Nanobody variants against a Marinobacter Rho-binding antiterminator

The target is a Rho-binding antiterminator from Marinobacter, or possibly one domain of it.

Target sequence: MSASNPSPATMSWTLQQRLQEYARAMKLAEIIYQDPNGQVCVVHGVIRDVLSRAGRDFVVLGKGQVVSADHIIMIDGERLTKE

Starting nanobody (VHH): EVQLLESGGGEVQPGGSLRLSCAASGFTLSKSYISWYRQAPGKQREWVSVITGSGSTAYAESVKGRFTISRDNAKNTLYLQMSSLRAEDTAVYYCAKINPSDDFLITYWGQGTLVTVKP

A model of the two together, with the target as the first chain:
């Protein structure tokens, strides 16, 4: 039995698990992300839900903002990109 | 008043290195979200790197492994160490302070420092 693909699958699984845990716990988070213009933004908010569409993940925040997971830089100081 | 002053730009050969500085006044770097951006001629300004108050760092994919953001809290100064420079790194580099907000981001910008990578 081969192990899961360690680079892309592990990072996707780790991200998915972390986002789902935040949503399940209704945890207030410090989220650093890029807006559509590429500007870095910081928000303090609850992750209400995680949605998957066409192989991409989106995070719904407590005020209804929808942020692509690809644009999230860090949550609570922990990087979500392949760095 | 918040002020940011970039320096350290210049001309460099491909593969070369430069260290940019951003001297901050009017606020404490160690408790702030500070980032580097760059703008090449004819292009939109793009994010390069960020450091948080706790010291966590992140980088744009295009510079990961080549650039390092750091700070010296005693001098209230942010640095960007650039290595393995390429022609596409030619740009004016800016540091920017980010203020957290639920609805709005207020960003303070420096005047920028020019980096030119010449063949």
């Amino acid at each position: 039995m081969s192990a899961s693909n360690p680079s892309p699958a592990t990072m996707s699984w780790t991200l998915q698990q972390r986002l789902q845990e935040y949503a399940r716990a209704m945890k207030l988070a410090e989220i650093i992300y890029q807006d559509p213009n590429g500007q870095v933004c910081v928000v303090h908010g609850v992750i209400r839900d995680v949605l998957s569409r066409a192989g991409r993940d989106f995070v719904v925040l407590g005020k209804g903002q929808v942020v692509s997971a690809d644009h999230i830089i860090m949550i609570d100081g922990e990087r979500l990109t392949k760095e | 008043e918040v002020q940011l002053l970039e320096s350290g730009g210049g001309e460099v050969q491909p593969g070369g290195s430069l260290r940019l500085s951003c001297a901050a006044s009017g606020f404490t770097l160690s408790k702030s979200y500070i980032s580097w951006y760059r703008q090449a001629p004819g292009k939109q300004r793009e994010w390069v790197s960020v450091i948080t108050g706790s010291g966590s760092t992140a980088y744009a994919e295009s510079v990961k492994g080549r650039f390092t953001i750091s700070r010296d809290n005693a001098k209230n100064t942010l640095y960007l160490q650039m290595s393995s420079l390429r022609a596409e790194d030619t740009a004016v580099y800016y540091c920017a302070k980010i203020n957290p907000s639920d609805d709005f981001l207020i960003t303070y910008w420096g005047q920028g420092t020019l980096v030119t990578v010449k063949p």

Numbering runs sequentially along each chain and follows no antibody scheme. The site lies mostly on the target's strands, where hydrophobic Ile32, Val40, Val42, Ile73 and Met74 sit among polar Glu30, Gln39 and His44. Target loops add Lys63, Gly77 and Arg79. The nanobody meets this surface with its three binding loops, CDR1 to CDR3, and with its framework residues Tyr37 and Trp47.

Every structure and effect here is computed, not measured, and rests on how a structure prediction model rates the interface. Each design is made from the best one so far, called the working design, and compared with it.

1. T107S, in CDR3, leaves predicted binding about the same. The binder's Thr107 hydrogen-bonds to target Gln39, and serine makes that bond too. Both side chains carry a hydroxyl, so threonine's extra methyl group seems to add little. The starting sequence remains the working design.

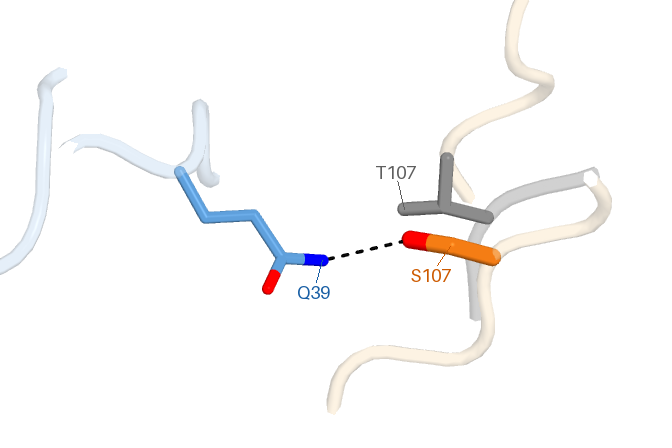
T107S beside target Gln39, with the old side chain in gray, the new one in orange and the target's residues in blue. The close-ups each come from a single predicted structure, whose polar contacts are dashed; some don't hold up in repeat predictions, and the text doesn't count them.

2. Y33R in CDR1, with S101I and T107Y in CDR3, makes predicted binding much weaker. In the working design, binder Tyr33 hydrogen-bonds to target Glu30 and rests against Glu30, Ile32 and Val42. Binder Ser101 grazes target Val42, and Thr107 bonds to target Gln39. The variant cannot be placed reliably, so its contacts are unknown. Charged arginine may be a poor substitute for a ring lying on hydrophobic residues, but the three changes cannot be judged separately. None is kept.

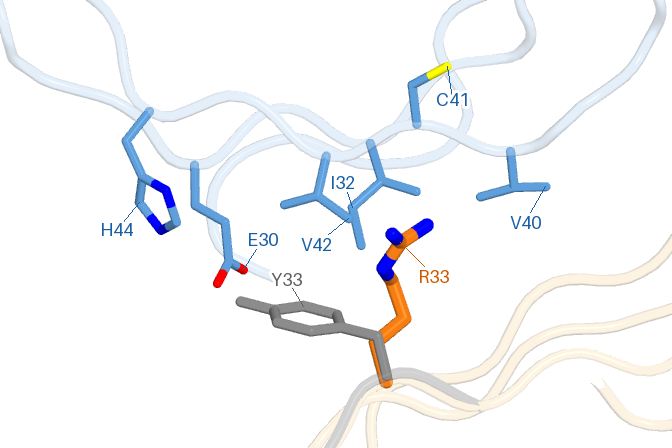
Y33R laid onto the earlier design's pose, near target Glu30, Ile32, Val42 and His44.

3. With D102E in CDR3, predicted binding is essentially unchanged. The binder's Asp102 forms a salt bridge with target Lys63, whereas the longer glutamate only brushes that lysine. This bridge appears dispensable, perhaps because binder Asp103 also pairs with Lys63. Asp102 stays.

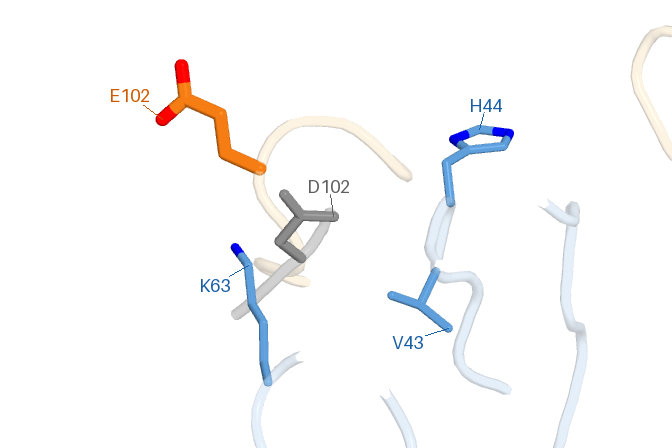
D102E with target Val43, His44 and Lys63.

4. P100Y, also in CDR3, yields neither stronger nor weaker predicted binding. Proline sits against target Val42. Tyrosine keeps that contact and reaches target His44, while binder Tyr37 gains packing against target Gln39. There is evidently room for a ring here, but extra contacts do not automatically improve a design, and Pro100 is retained.

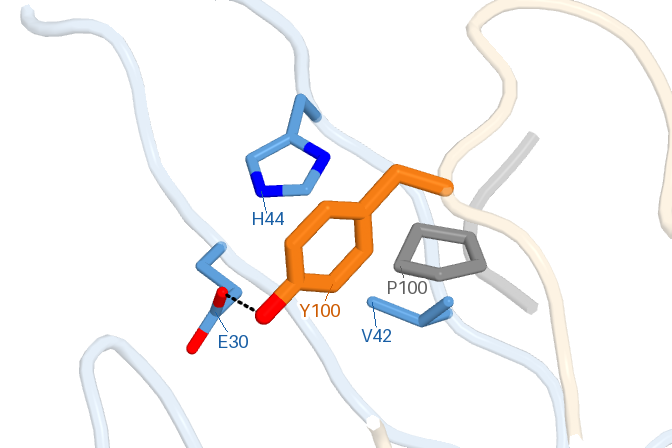
P100Y with target Glu30, Val42 and His44.

5. Three CDR3 changes, I98D, S101A and D103S, together give weaker predicted binding. Beforehand, binder Ile98 packs against target Val40, Ser101 lightly touches target Val42, and Asp103 pairs with target Lys63. No dependable pose emerges for the variant. Putting a carboxylate against a valine is a plausible cost, since the charge would shed water without gaining a partner, but that change is not tested alone. The working design stands.

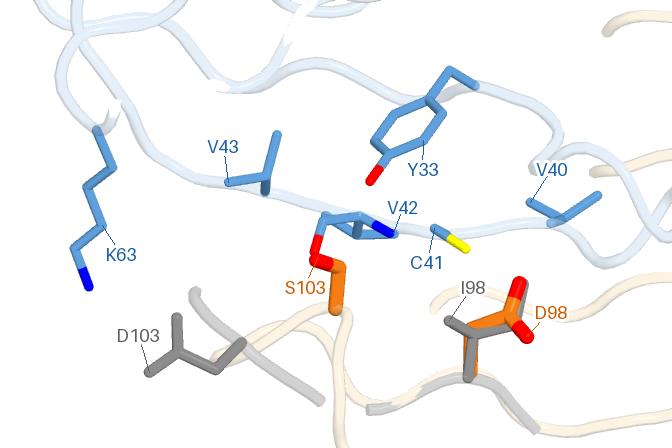
D103S and I98D laid onto the earlier design's pose, near target Tyr33, Val40, Val42 and Lys63.

6. S101W puts a large ring in CDR3, and predicted binding holds level. Like serine, tryptophan makes only glancing contact with target Val42, so little of its bulk seems to be used there. Elsewhere, binder Tyr37 gains packing against target Gln39 and binder Thr52 against target Ile32, with no net benefit. Ser101 remains.

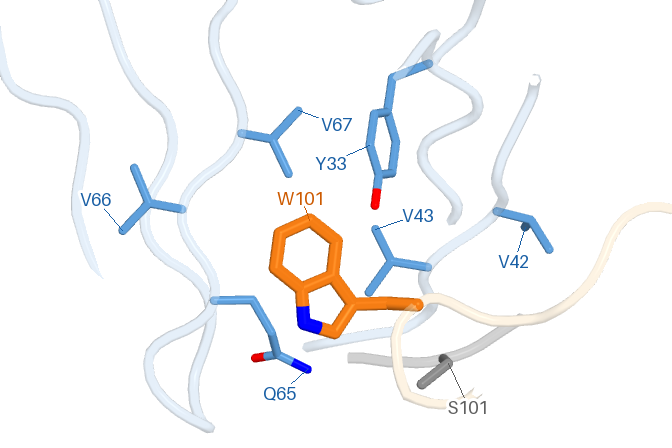
S101W, with the old binder laid onto the new pose, near target Tyr33, Val42, Val43 and Gln65.

7. After D102W in CDR3, predicted binding is much as before. The salt bridge to target Lys63 gives way to packing against the same residue, whose long hydrocarbon stem can support an aromatic ring. Taken with D102E, this suggests that position 102 needs neither a particular charge nor a particular size. The change is not carried forward.

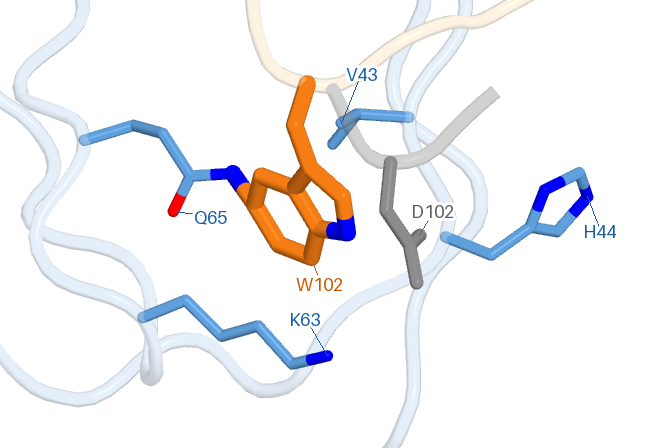
D102W with target Val43, His44, Lys63 and Gln65.

8. A58W, in CDR2, leads to far weaker predicted binding. The methyl group of binder Ala58 lies against target Arg79, and with tryptophan in its place the model finds no convincing arrangement of the two proteins. A likely reading is that they approach too closely here to admit a large ring. Alanine is kept.

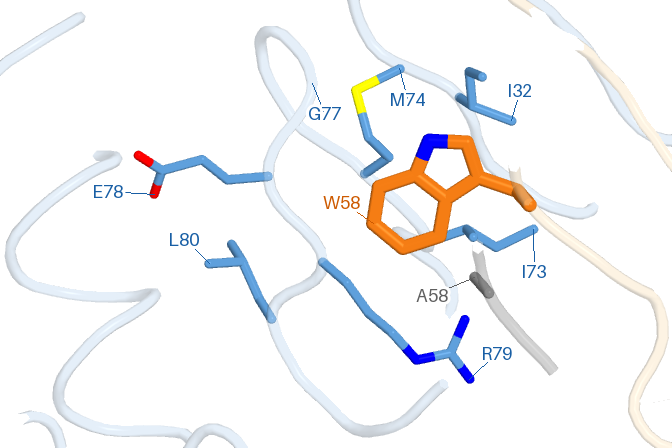
A58W with target Ile73, Met74, Gly77 and Arg79.

9. A58K changes the same position, and predicted binding is again much weaker. Where alanine packs against target Arg79, lysine's contacts cannot be assigned because the pose is uncertain. Repulsion from the arginine could contribute, but neutral tryptophan also fares badly, so limited room is the simpler inference for both. The working design is still the starting sequence.

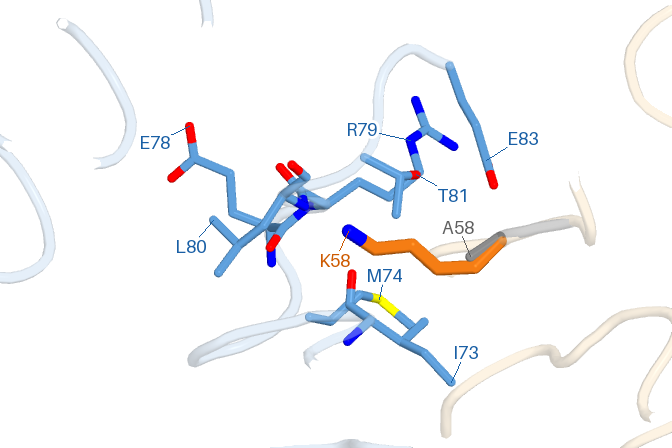
A58K laid onto the earlier design's pose, near target Met74, Glu78, Arg79 and Glu83.

10. L105P, in CDR3, makes predicted binding stronger. Leucine packs against target Cys41, while proline has no persistent target contact in this design. The new contacts arise elsewhere: binder Tyr33 now hydrogen-bonds to target His44 and packs against it, and binder Tyr37 meets target Gln39. Proline restricts the backbone, so it may favor a loop shape that seats neighboring parts of the nanobody better. This becomes the working design.

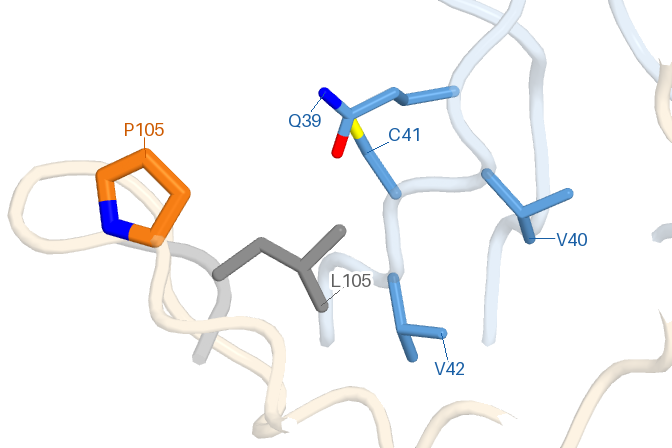
L105P with target Gln39, Val40, Cys41 and Val42.

11. With G53P in CDR2, predicted binding is stronger. Glycine makes no lasting contact with the target, and proline only skims target Glu30, which hardly explains the gain. Exchanging the most flexible residue for the most constrained may help hold CDR2 in a suitable shape. The working design now carries G53P and L105P.

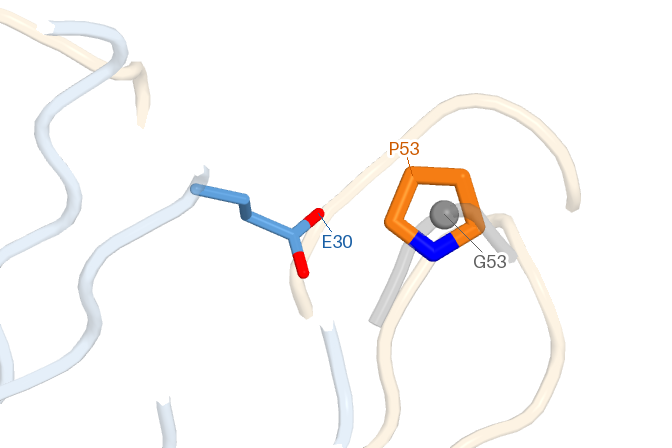
G53P beside target Glu30.

12. F104G removes a ring from CDR3 and has no appreciable effect on predicted binding. Neither residue holds a contact with the target. Binder Ile98 loses the packing it has by now against target Val42, and binder Asp103 loses its salt bridge to target Lys63, which suggests that neither interaction is essential. Phe104 stays.

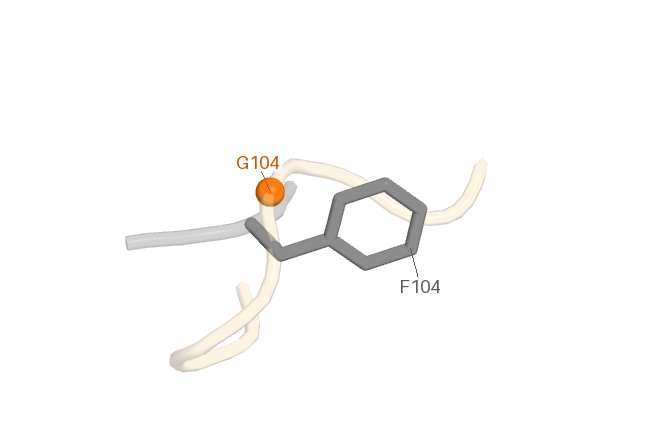
F104G, with no target residue close enough to be drawn.

13. Combining T28A in CDR1 with N99I and D103G in CDR3 gives stronger predicted binding. Position 28 has no steady target contact before or after. Asn99 has none either, whereas isoleucine there lightly touches target Val42. At position 103, the salt bridge to target Lys63 is replaced by a hydrogen bond from the glycine backbone to the target's own Tyr33. Binder Pro105 also settles against target Gln39. Glycine may permit a turn that brings the backbone within reach, though this design alone cannot divide the credit. All three changes enter the working design.

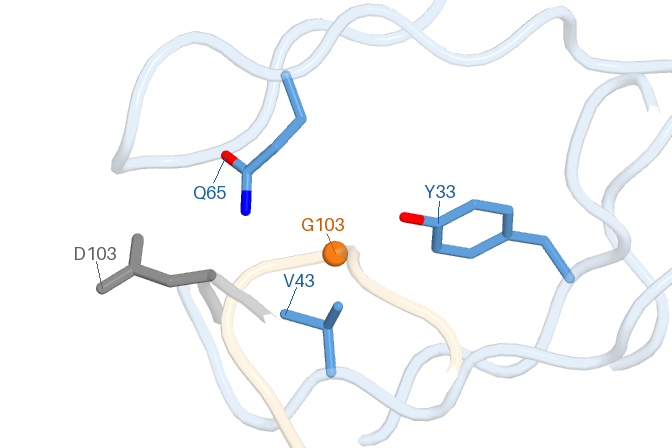
D103G, with the old binder laid onto the new pose, near target Tyr33, Val43 and Gln65.

14. I99V, in CDR3, leaves predicted binding where it was. Valine is one carbon smaller than isoleucine and makes the same marginal contact with target Val42. Both are branched and hydrophobic, and the extra carbon appears unimportant. The working design keeps Ile99.

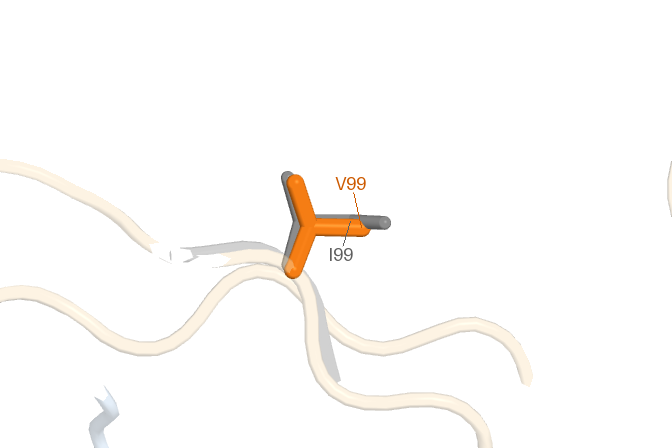
I99V, with no target residue near enough to show.

15. Y59E, in CDR2, produces about equal predicted binding. Tyrosine has no regular target contact, while glutamate forms a salt bridge with target Arg79. Binder Thr57 also gains backbone and side-chain hydrogen bonds to that arginine. Such polar pairs compete with water, which may be why they bring no net advantage. The change is not adopted.

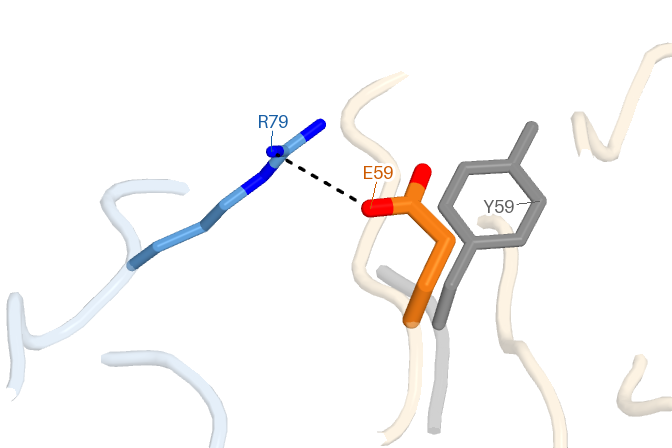
Y59E beside target Arg79.

16. Y33F in CDR1, S56R in CDR2 and I98L in CDR3 together make predicted binding far weaker. Phenylalanine still packs against target Glu30, Ile32 and Val42, but it lacks the hydroxyl that bonds to Glu30 and His44, and the His44 packing goes too. Binder Arg56 keeps serine's contacts with target Met74 and Gly77, and binder Leu98 keeps isoleucine's with target Val40 and Val42. Elsewhere, binder Ala58, Gly103 and Pro105 lose their respective contacts with target Arg79, Tyr33 and Gln39, while binder Tyr37 gains packing against Gln39 and the backbone of binder Thr57 bonds to Arg79. The missing hydroxyl is a reasonable suspect, but Y33F is not tested alone. All three changes are dropped.

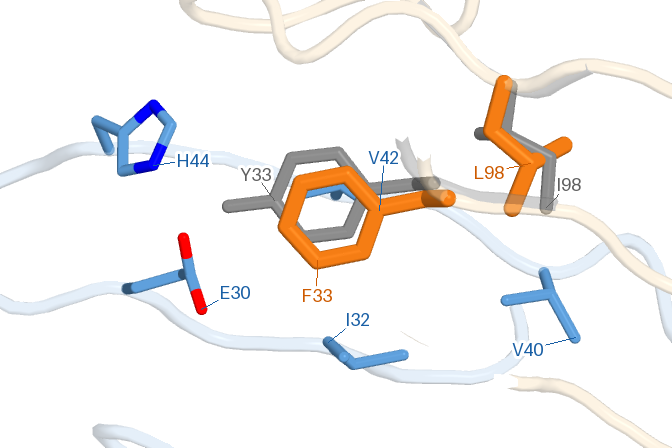
Y33F and I98L with target Glu30, Ile32, Val40, Val42 and His44.

17. I99N restores the starting residue at this CDR3 position, and predicted binding is weaker. The light touch on target Val42 disappears, as do the bond from binder Gly103 to target Tyr33 and the packing of binder Pro105 against target Gln39. This isolates one change from design 13 and shows that Ile99 contributes in this setting. Since its direct contact is so slight, a hydrophobic side chain here probably acts by supporting the loop's shape. Ile99 is retained.

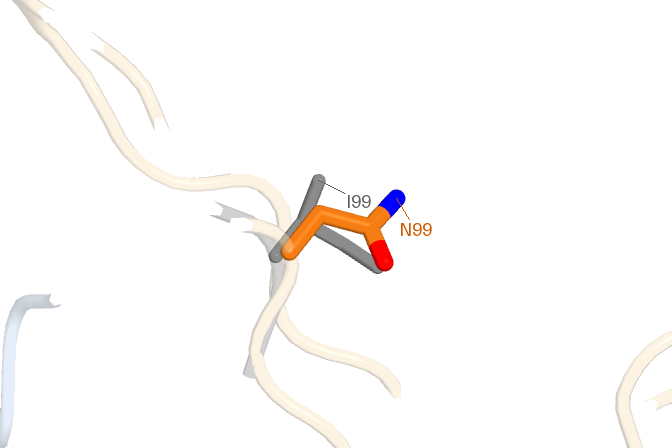
I99N, with no target residue within drawing range.

18. With I99L, predicted binding shows no real change. Leucine grazes target Val42 just as isoleucine does. Isoleucine, valine and leucine perform alike while asparagine falls behind, so hydrophobic character seems to matter more than exact shape at this CDR3 position. The working design is unaltered.

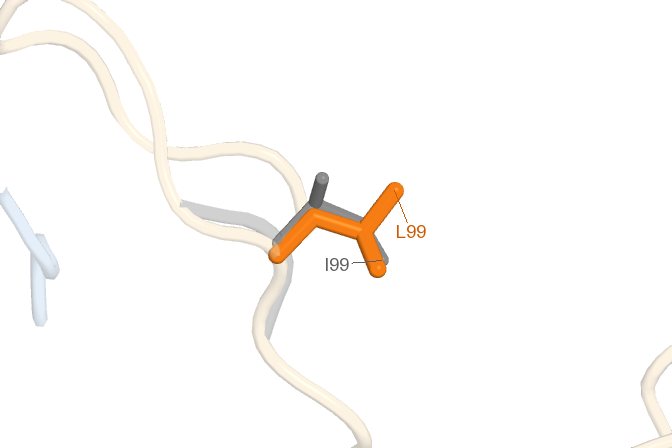
I99L, with no target residue close enough to appear.

The best design overall is design 13, which carries T28A, G53P, N99I, D103G and L105P. Its predicted binding is much stronger than that of the starting nanobody, and its interface is modelled with confidence.

Final sequence: EVQLLESGGGEVQPGGSLRLSCAASGFALSKSYISWYRQAPGKQREWVSVITPSGSTAYAESVKGRFTISRDNAKNTLYLQMSSLRAEDTAVYYCAKIIPSDGFPITYWGQGTLVTVKP

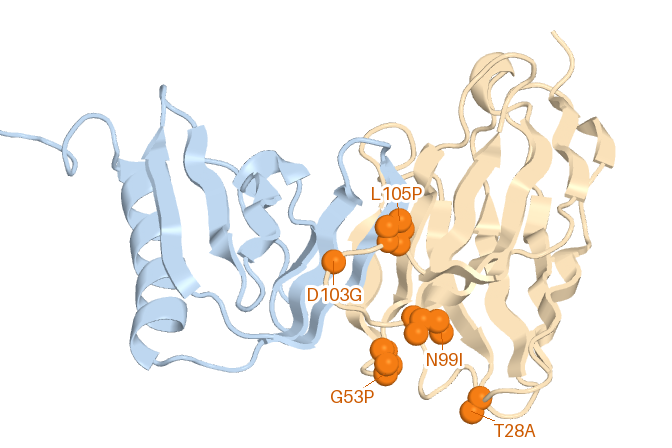
The whole final complex, with the target in pale blue, the binder in pale orange and the side chains that differ from the start as orange spheres.

Against this target, the predictions favor a binder that covers the hydrophobic strand surface and hydrogen-bonds to the polar groups around it. Tyrosine at binder position 33 does both, with its ring on target Ile32 and Val42 and its hydroxyl bonded to target Glu30 and His44. Target Val40 is covered by the binder's aromatic Tyr37 and Trp47 and aliphatic Ile98. Small CDR2 residues, Thr52, Ser56 and Ala58, lie against target Met74. Binder positions 37, 47 and 52 are never varied, so their roles rest on modelled contacts alone.

The predictions also favor residues that appear to shape the binder's loops: proline at 53 and 105, and isoleucine, valine or leucine at 99. In the best design, which also has glycine at 103, the backbone of binder residues 101 to 103 hydrogen-bonds to target Val42, Gln65 and Tyr33. Binder positions 59, 100, 101, 102, 104 and 107 tolerate the single changes tried, and neither added aromatic bulk nor an extra salt bridge among them strengthens predicted binding.

The clearest things to avoid are a large side chain at binder position 58 and polar asparagine at 99. Replacing binder Tyr33 or placing a charge at 98 also looks unfavorable, although that evidence comes only from designs with several changes at once.